# Mutating a minibinder against a Toprim domain-containing protein

The starting design is a minibinder of 63 residues in three helices, set against a Toprim domain-containing protein from a Candidatus Woesearchaeota archaeon. All structures and binding outcomes here are computed, and none has been tested by experiment.

Target sequence: MHHQDYELLLSFLEKIKEEKTLIIVEGKKDKRALELRGIDINQIVLLGKPLFLVVEEIVQKIDEEHLPKRVVLLTDLDVEGRKLYSTLCQDLNTHGIQINNELRNFLSKNTKLKQIEGLTSYLSTLQH

Starting binder sequence: NLFEEFYYFIEQLSDEELEELEDILLDMIEMLVNQGNDEMANIILIMFFMTSRLRRRRRRARQ

Co-folded model of the target and the binder:
């Protein structure tokens, strides 16, 4: 069991809940997953609209609710050749809002192992 | 590392299988939360996001 990986995710989620930090996600399934894990729906911002509207929503929520000028990015906006990430960062930085990439970077870590049987056995234990 | 093994597993799946897996993982999160098993719910949450990110990267690479 990879106890450190679980504890890191838990600490990110608890920090988001305690600080009431806004978290940006790409889709409704992402929003649902975070809601199931206890993130307040008012802290979740969907990217399913033009980027300037996303930025406007973030700025308004921070101002109206006196939230930290920091957002957590959980999206994969930095697909090669796309400018969405840089545009989002520039627009938010103009309003003094910083992007926290720690959770996204944690989720993006990827090292290959060749023991599929261990994974299958692990998943089967969830049926009990 | 469990997540490394999971990533290897999902790389072999089709886009349709990835979408189905996302739905299965969401159902598992809800089940585990209802059972009060927060540790496993968070592990499955990681697996959900890994699956979702892979599916989106494949879709964008085919544009």
């Amino acid at each position: 069991m990879h106890h450190q990986d679980y504890e890191l995710l838990l600490s990110f989620l608890e920090k988001i809940k305690e600080e009431k930090t806004l978290i940006i996600v790409e889709g409704k399934k992402d929003k649902r997953a975070l809601e199931l894990r206890g993130i307040d729906i008012n802290q979740i911002v969907l990217l399913g609209k033009p980027l300037f509207l996303v930025v406007e929503e973030i700025v308004q929520k921070i101002d109206e609710e006196h939230l930290p000028k920091r957002v957590v990015l959980l999206t994969d906006l930095d697909v090669e050749g796309r400018k969405l990430y840089s545009t989002l960062c520039q627009d938010l930085n103009t309003h003094g809002i910083q992007i926290n990439n720690e959770l996204r970077n944690f989720l993006s870590k990827n090292t290959k192992l060749k023991q599929i049987e261990g994974l299958t056995s692990y998943l089967s234990t969830l049926q009990h | 590392n469990l997540f490394e093994e999971f990533y290897y597993f999902i790389e072999q799946l089709s886009d349709e299988e990835l979408e189905e897996l996302e739905d299965i993982l969401l159902d598992m999160i809800e089940m585990l939360v209802n059972q009060g098993n927060d540790e496993m719910a968070n592990i499955i949450l990681i697996m959900f996001f890994m699956t979702s990110r892979l599916r989106r990267r494949r879709r964008r690479a085919r544009q």

Binder helix 1 lies near target N110, T111, L113, L119 and Y122. Helix 2 follows target K29, R32, A33 and L36, with its acidic side chains facing the basic ones. Helix 3 lays L45, I46, F48 and F49 against a largely nonpolar surface, then extends arginines toward target E26, D30 and D76.

Residues belong to the binder unless marked as the target's. Each variant is built on and compared with the current lead, initially the starting design.

## 1. N1T + E4K + L26F

With N1T + E4K + L26F, predicted binding goes down sharply. In the lead, N1 hydrogen-bonds to target D5, E4 hydrogen-bonds to target T111, and L26 rests against target K29 and A33. The variant cannot be placed reliably, so the effects of the charge reversal and the larger ring cannot be separated.

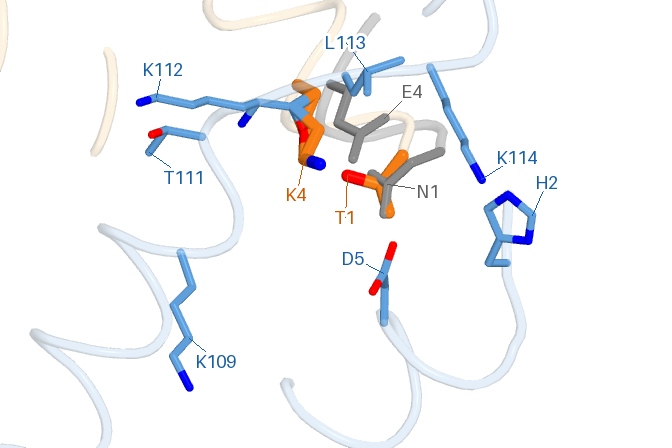
E4K and N1T near target H2, D5, T111 and L113, with old side chains gray, new ones orange and target residues blue. Here and below, any dashes link polar atoms that lie close in one sampled model; the text goes by what most predictions agree on, which may be fewer bonds.

## 2. L26F + E39Q

Introducing L26F + E39Q greatly decreases the binder's predicted affinity. E39, which lies against target Y6, loses its charge, and again no dependable pose emerges. The recurrence of L26F suggests that a rigid ring suits the surface at target K29 and A33 poorly, though neither variant tests it alone.

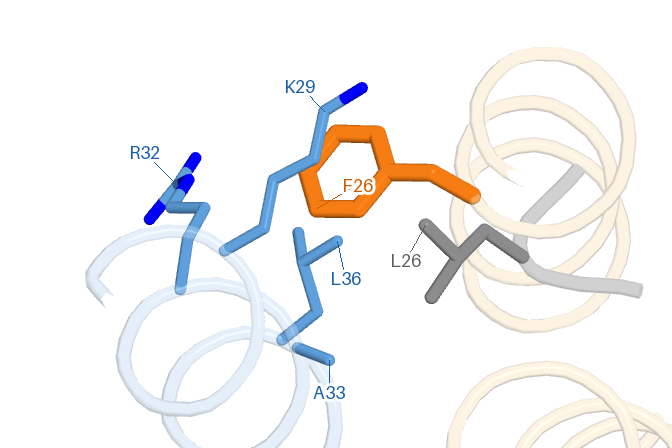
L26F beside target K29, R32, A33 and L36.

## 3. L2K + E4Q + R60K

The modelled interface after L2K + E4Q + R60K is plausibly less stable. L2 loses its contact with target Y122, and Q4 keeps none of the glutamate's contacts. R60 pairs with target E26 and hydrogen-bonds to the backbone of target D76, whereas K60 only grazes D76 as the binder shifts. Lysine preserves the charge but may lack the reach and hydrogen-bonding geometry needed here.

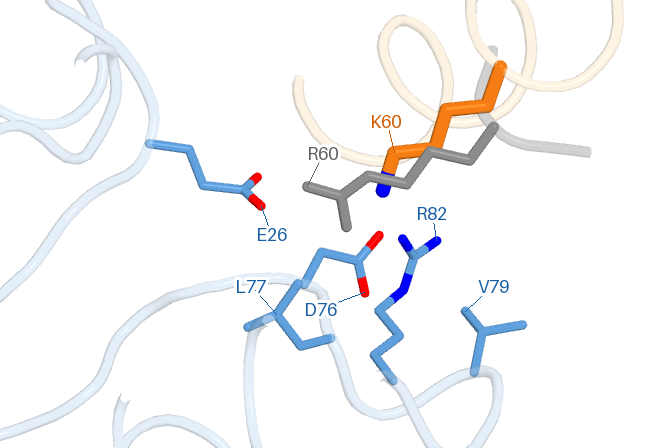
R60K near target E26, D76 and V79.

## 4. N1S + L2F + E30I

For N1S + L2F + E30I, predicted binding goes down. The binder moves, S1 gives up the hydrogen bond to target D5, and F2 meets target I116 instead of Y122. On helix 2, I30 still touches target L36 but cannot form the glutamate's salt bridge to target R32, a possible part of the cost.

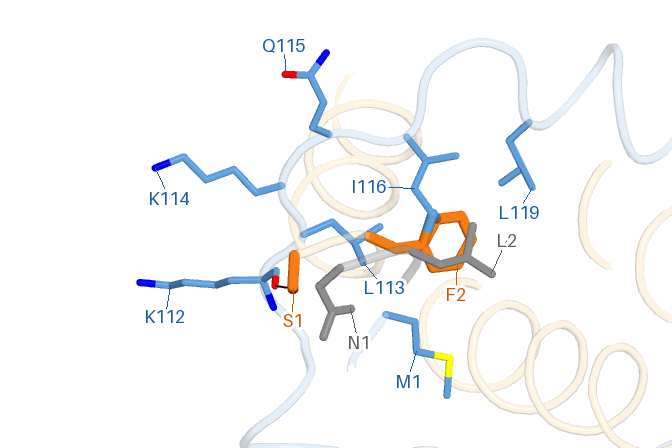
N1S and L2F near target L113, K114, Q115 and I116.

## 5. E4D + M31E + F48M

Introducing E4D + M31E + F48M lowers the predicted affinity. The shorter D4 loses hold of target T111 and L113, while E31 merely brushes target L126. F48 spans target K29, D30 and A33, but M48 retains only K29, suggesting that a flat ring covers this surface better. The pose shifts, and E30's salt bridge to target R32 breaks.

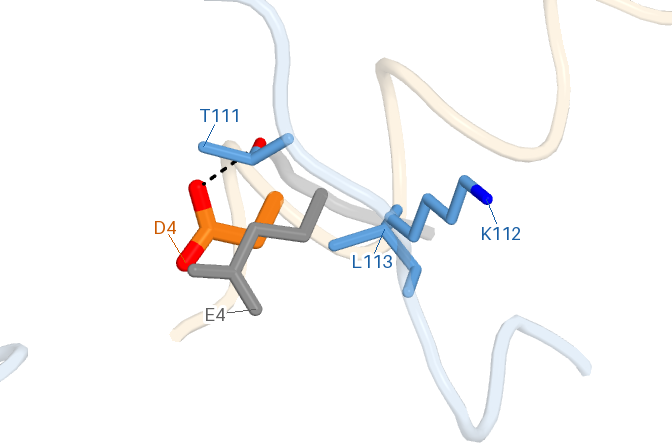
E4D near target T111, K112 and L113.

## 6. E5G + L45F + R53G

The modelled interface after E5G + L45F + R53G is plausibly more stable. L45 contacts target A33 and R37, and F45 extends this to target L9 and L34, apparently filling a nonpolar hollow more completely. The glycines give up E5's contact with target L113 and R53's bonds to target D76 and S108. In the shifted pose, R60 gains a salt bridge to target D78.

The added packing is a likely explanation, although the mutations are not tested separately. This variant becomes the current lead.

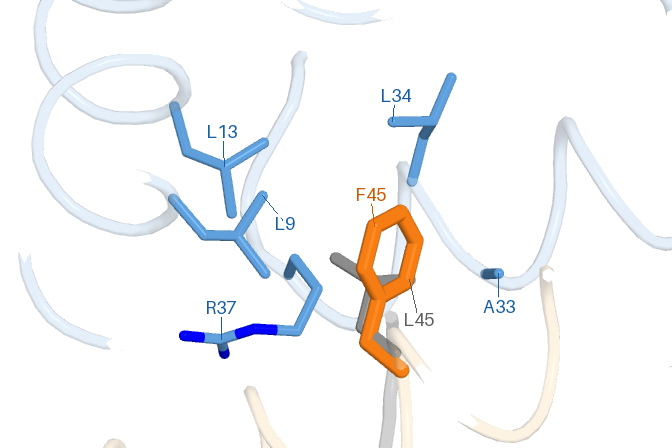
L45F among target L9, A33, L34 and R37.

## 7. F3L + N42L + I46V

With F3L + N42L + I46V, predicted binding goes up. N42 touches target L9 and hydrogen-bonds to target R37. L42 trades that bond for packing against target Y6, L9, L10 and R37, which may bury more nonpolar surface beside F45. The smaller V46 keeps target M1 and exchanges target Y6 and L9 for L107, while L3 loses the phenylalanine's firm contact with target M1 and Y6.

All three mutations pass into the current lead.

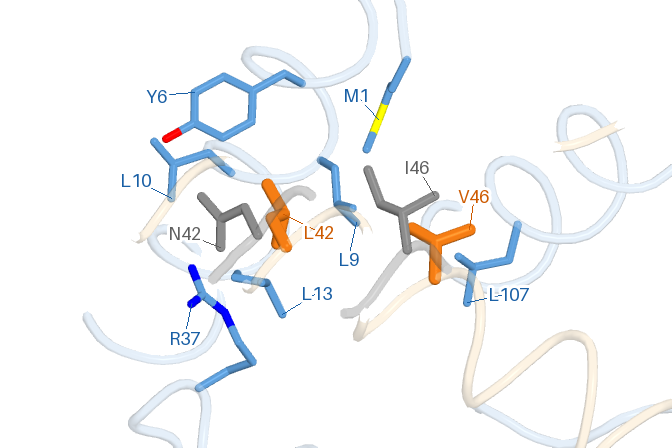
N42L and I46V among target M1, Y6, L9, L10, R37 and L107.

## 8. N1H + Y7F + E30P

Introducing N1H + Y7F + E30P sharply reduces the predicted affinity. H1 loses the lead's hydrogen bond to target S121, though F7 finds target Q115. P30 stays against target L36 but forfeits the salt bridge to target R32. Proline also lacks a backbone amide hydrogen and may strain helix 2.

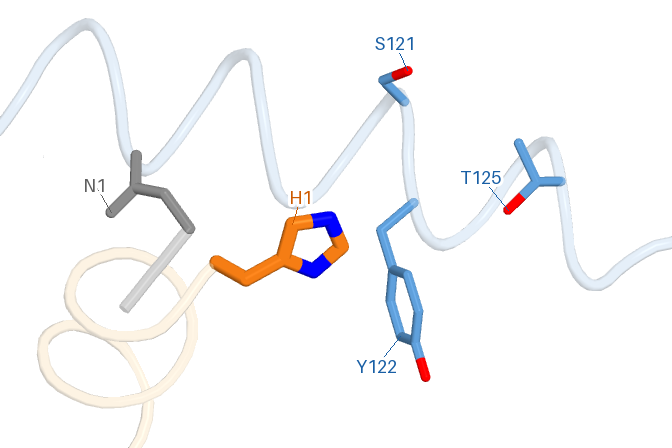
N1H near target S121, Y122 and T125.

## 9. L2E + G5F + L42D

The modelled interface after L2E + G5F + L42D is plausibly far less stable. Positions 2 and 5 have no lasting target contact before or after. D42 forms a salt bridge to target R37 and still touches target L10, but loses target Y6 and L9 as the binder shifts. The new ion pair seems a poor exchange for leucine's nonpolar coverage.

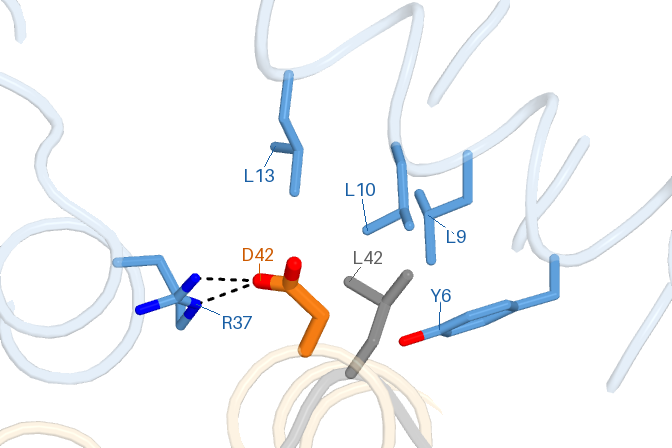
L42D beside target Y6, L9, L10 and R37.

## 10. E19M + I29R + E30Q

For E19M + I29R + E30Q, predicted binding falls steeply. In the lead, E19 skims target K29, I29 rests against target L36, and E30 pairs with target R32. The variant has no trustworthy pose. Removing two acids and adding an arginine makes helix 2 more positive, which probably suits this basic stretch of the target badly.

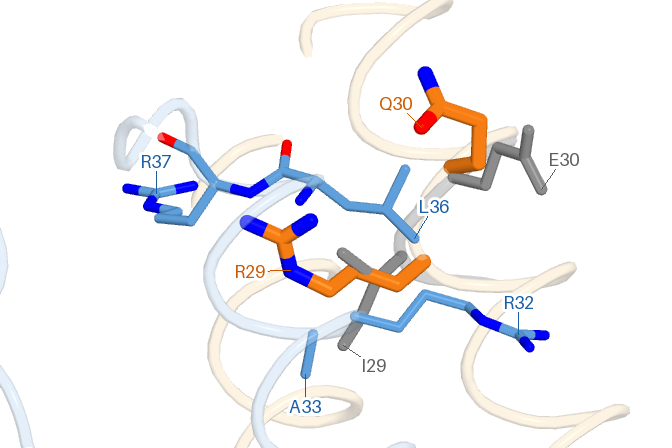
I29R and E30Q near target R32, L36 and R37.

## 11. E30N + E39P + F45D

Introducing E30N + E39P + F45D greatly weakens the predicted affinity and leaves the binder's position uncertain. Each mutation carries a chemical risk. N30 removes the charge facing target R32, P39 puts proline into helix 3 by target Y6, and D45 replaces the ring that meets target L9 and L34 with a small acid.

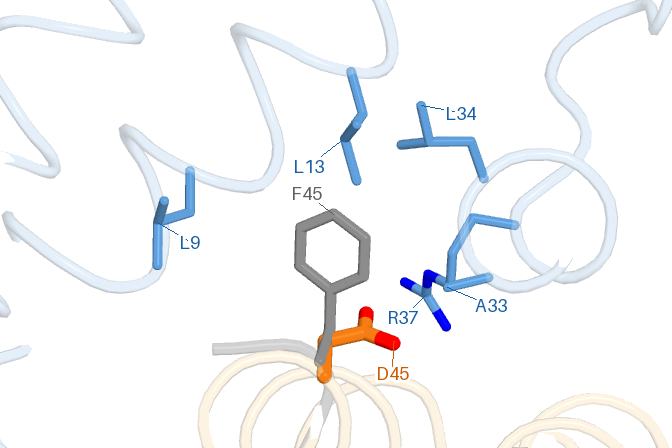
F45D near target L9, A33, L34 and R37.

## 12. N1Q + L26Q + R56H

The modelled interface after N1Q + L26Q + R56H is plausibly much less stable. Q1 loses the bond to target S121. Q26 hydrogen-bonds to the backbone of target K29 and still touches target R32, but leaves target A33. H56 stays against target E26 without arginine's salt bridges to target E26 and D30. The pose shifts and R60 parts from target D78, so the end of helix 3 appears more loosely held.

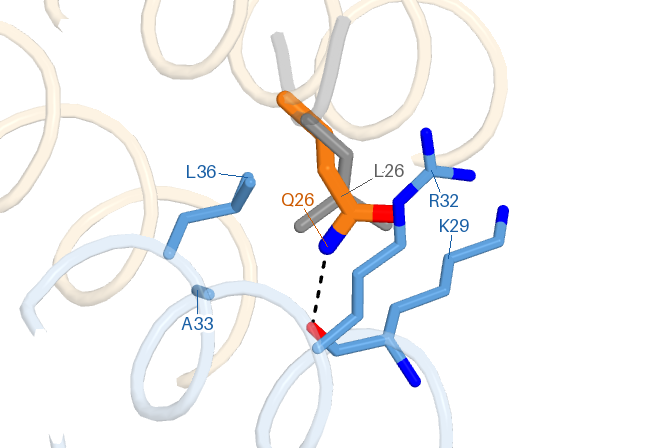
L26Q beside target K29, R32 and A33.

## 13. A41S + R59A

With A41S + R59A, predicted binding goes up. A41 only grazes target R37, whereas the hydroxyl of S41 can hydrogen-bond to it with little added bulk. D38 also regains its salt bridge to that arginine. Position 59 makes no lasting contact in either form.

Better polar pairing around target R37 may outweigh the contacts lost by E4, S52 and R57, though a contribution from R59A cannot be excluded. Both mutations join the current lead.

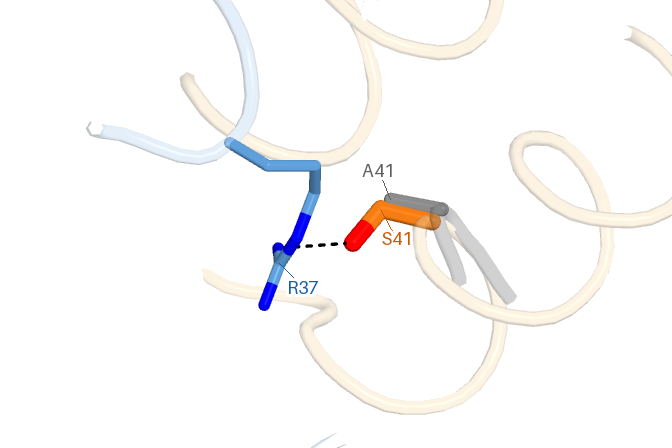
A41S beside target R37.

## 14. Y7F + L26F + L54M

Introducing Y7F + L26F + L54M decreases the predicted affinity greatly, and no reliable pose is found. Y7 and L54 have no lasting target contacts in the lead, while L26 nestles against target K29, R32 and A33. This strengthens the suspicion that phenylalanine fits poorly at position 26.

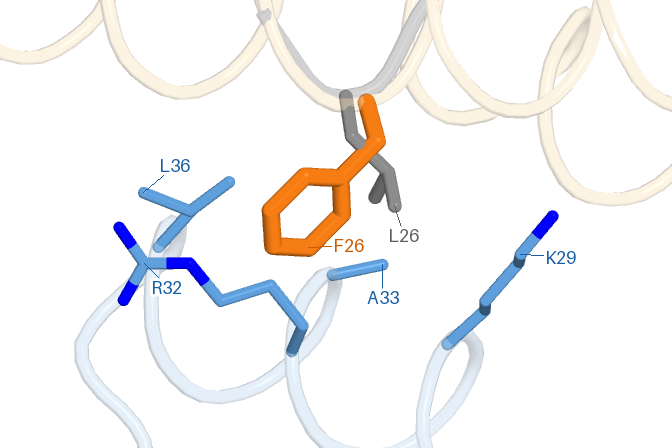
L26F near target K29, R32 and A33, with the variant laid onto the earlier design's pose.

## 15. Y7R + L26R + L42V

The modelled interface after Y7R + L26R + L42V is plausibly far less stable. The binder cannot be placed with confidence, so explanations are tentative. R7 replaces a residue with no firm contact, R26 would bring positive charge toward target K29 and R32, and V42 may be too short to span target Y6, L9 and L10.

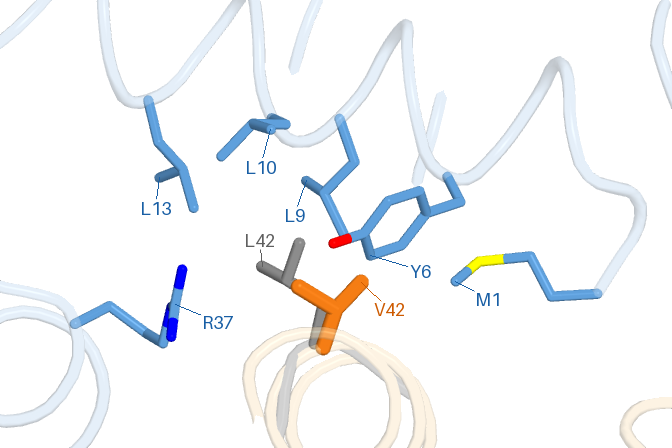
L42V near target Y6, L9, L10 and R37, superimposed on the earlier design's pose.

## 16. S41R + S52Y + R60K

For S41R + S52Y + R60K, predicted binding drops sharply, with no dependable pose. R41 would replace a hydrogen-bond partner of target R37 with a like charge, and Y52 adds bulk where serine just reaches target D30. K60 may again be unable to reproduce arginine's contacts, here with target D76 and D78.

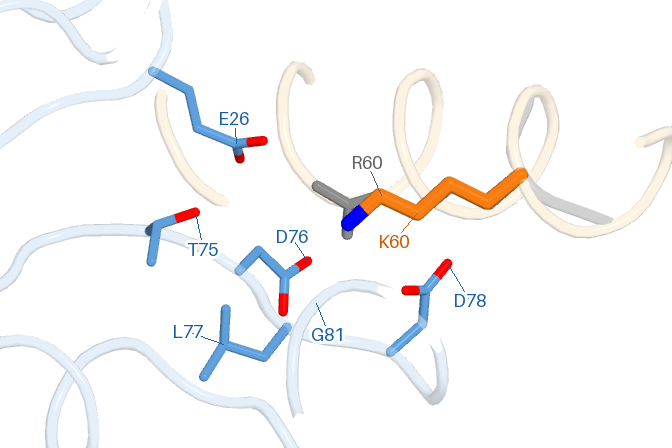
R60K near target E26, D76 and D78, superimposed on the earlier design's pose.

## 17. L42E + R56Q + R57F

Introducing L42E + R56Q + R57F greatly lowers the predicted affinity. E42 pairs with target R37 but abandons target Y6, L9 and L10. Q56 exchanges the salt bridges to target E26 and D30 for hydrogen bonds to target D30 and T75, and F57 loses a faint contact with target D76. D38 and R60 also lose their salt bridges, so both packing and charge pairing probably suffer.

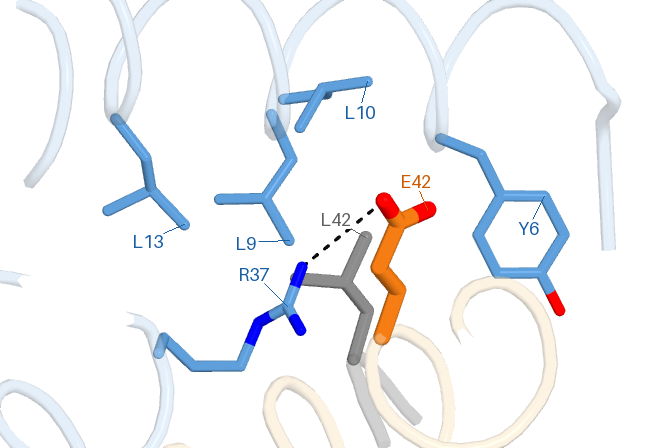
L42E beside target Y6, L9, L10 and R37.

## 18. E39Q + L42D + G53R

The modelled interface after E39Q + L42D + G53R is plausibly much less stable. Q39 leaves target Y6. D42 keeps target Y6 and pairs with target R37 but loses target L9 and L10, while D38 and S41 lose their bonds to R37 in the shifted pose. R53 restores the original salt bridge to target D76, which evidently does not compensate.

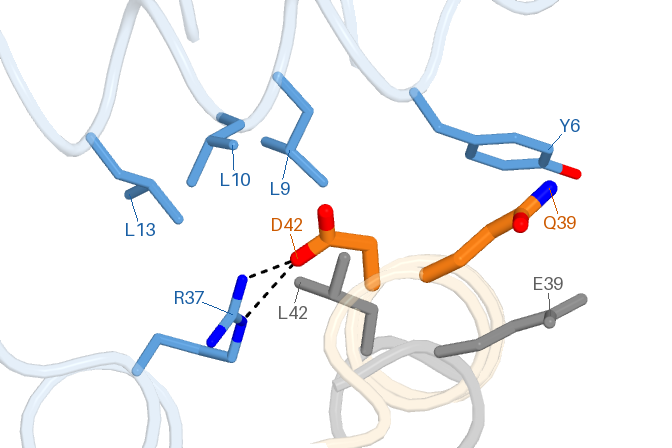
L42D and E39Q near target Y6, L9, L10 and R37.

## What this target wants from a binder

The best design is variant 13, which carries F3L, E5G, A41S, N42L, L45F, I46V, R53G and R59A. Its interface is modelled with confidence, and it is predicted to bind far better than the starting design.

Final binder sequence: NLLEGFYYFIEQLSDEELEELEDILLDMIEMLVNQGNDEMSLIIFVMFFMTSGLRRRRARARQ

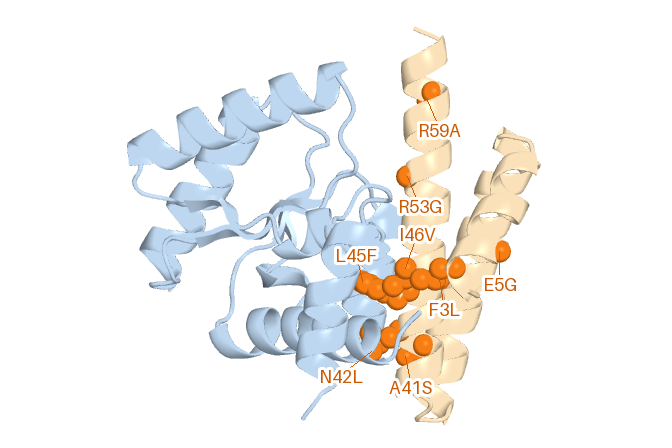
The final complex, with the target pale blue, the binder pale orange and side chains that differ from the start as orange spheres.

The predictions favor a nonpolar core on helix 3: leucine at 42 against target Y6, L9 and L10, phenylalanine at 45 reaching target L9 and L34, and F48 and F49 covering target D30 and A33. V46 and F49 also meet target L107. Helix 2 adds aliphatic side chains, L26 against target A33 and I29 against target L36, while helix 1 retains little contact.

Around this core, the favored pattern is complementary polar chemistry. E22 and D23 pair with target K29, E30 with target R32, and D38 and the small S41 with target R37. Arginines at 56 and 60 engage target E26, D30 and D78.

Because the mutations come in groups, these preferences remain inferences. The predictions argue against acids at 42 or 45, aromatic or polar replacements for L26, loss of the acid at 30, and replacement of R56 or R60. They also disfavor prolines within the helices and new positive charges facing target K29, R32 or R37.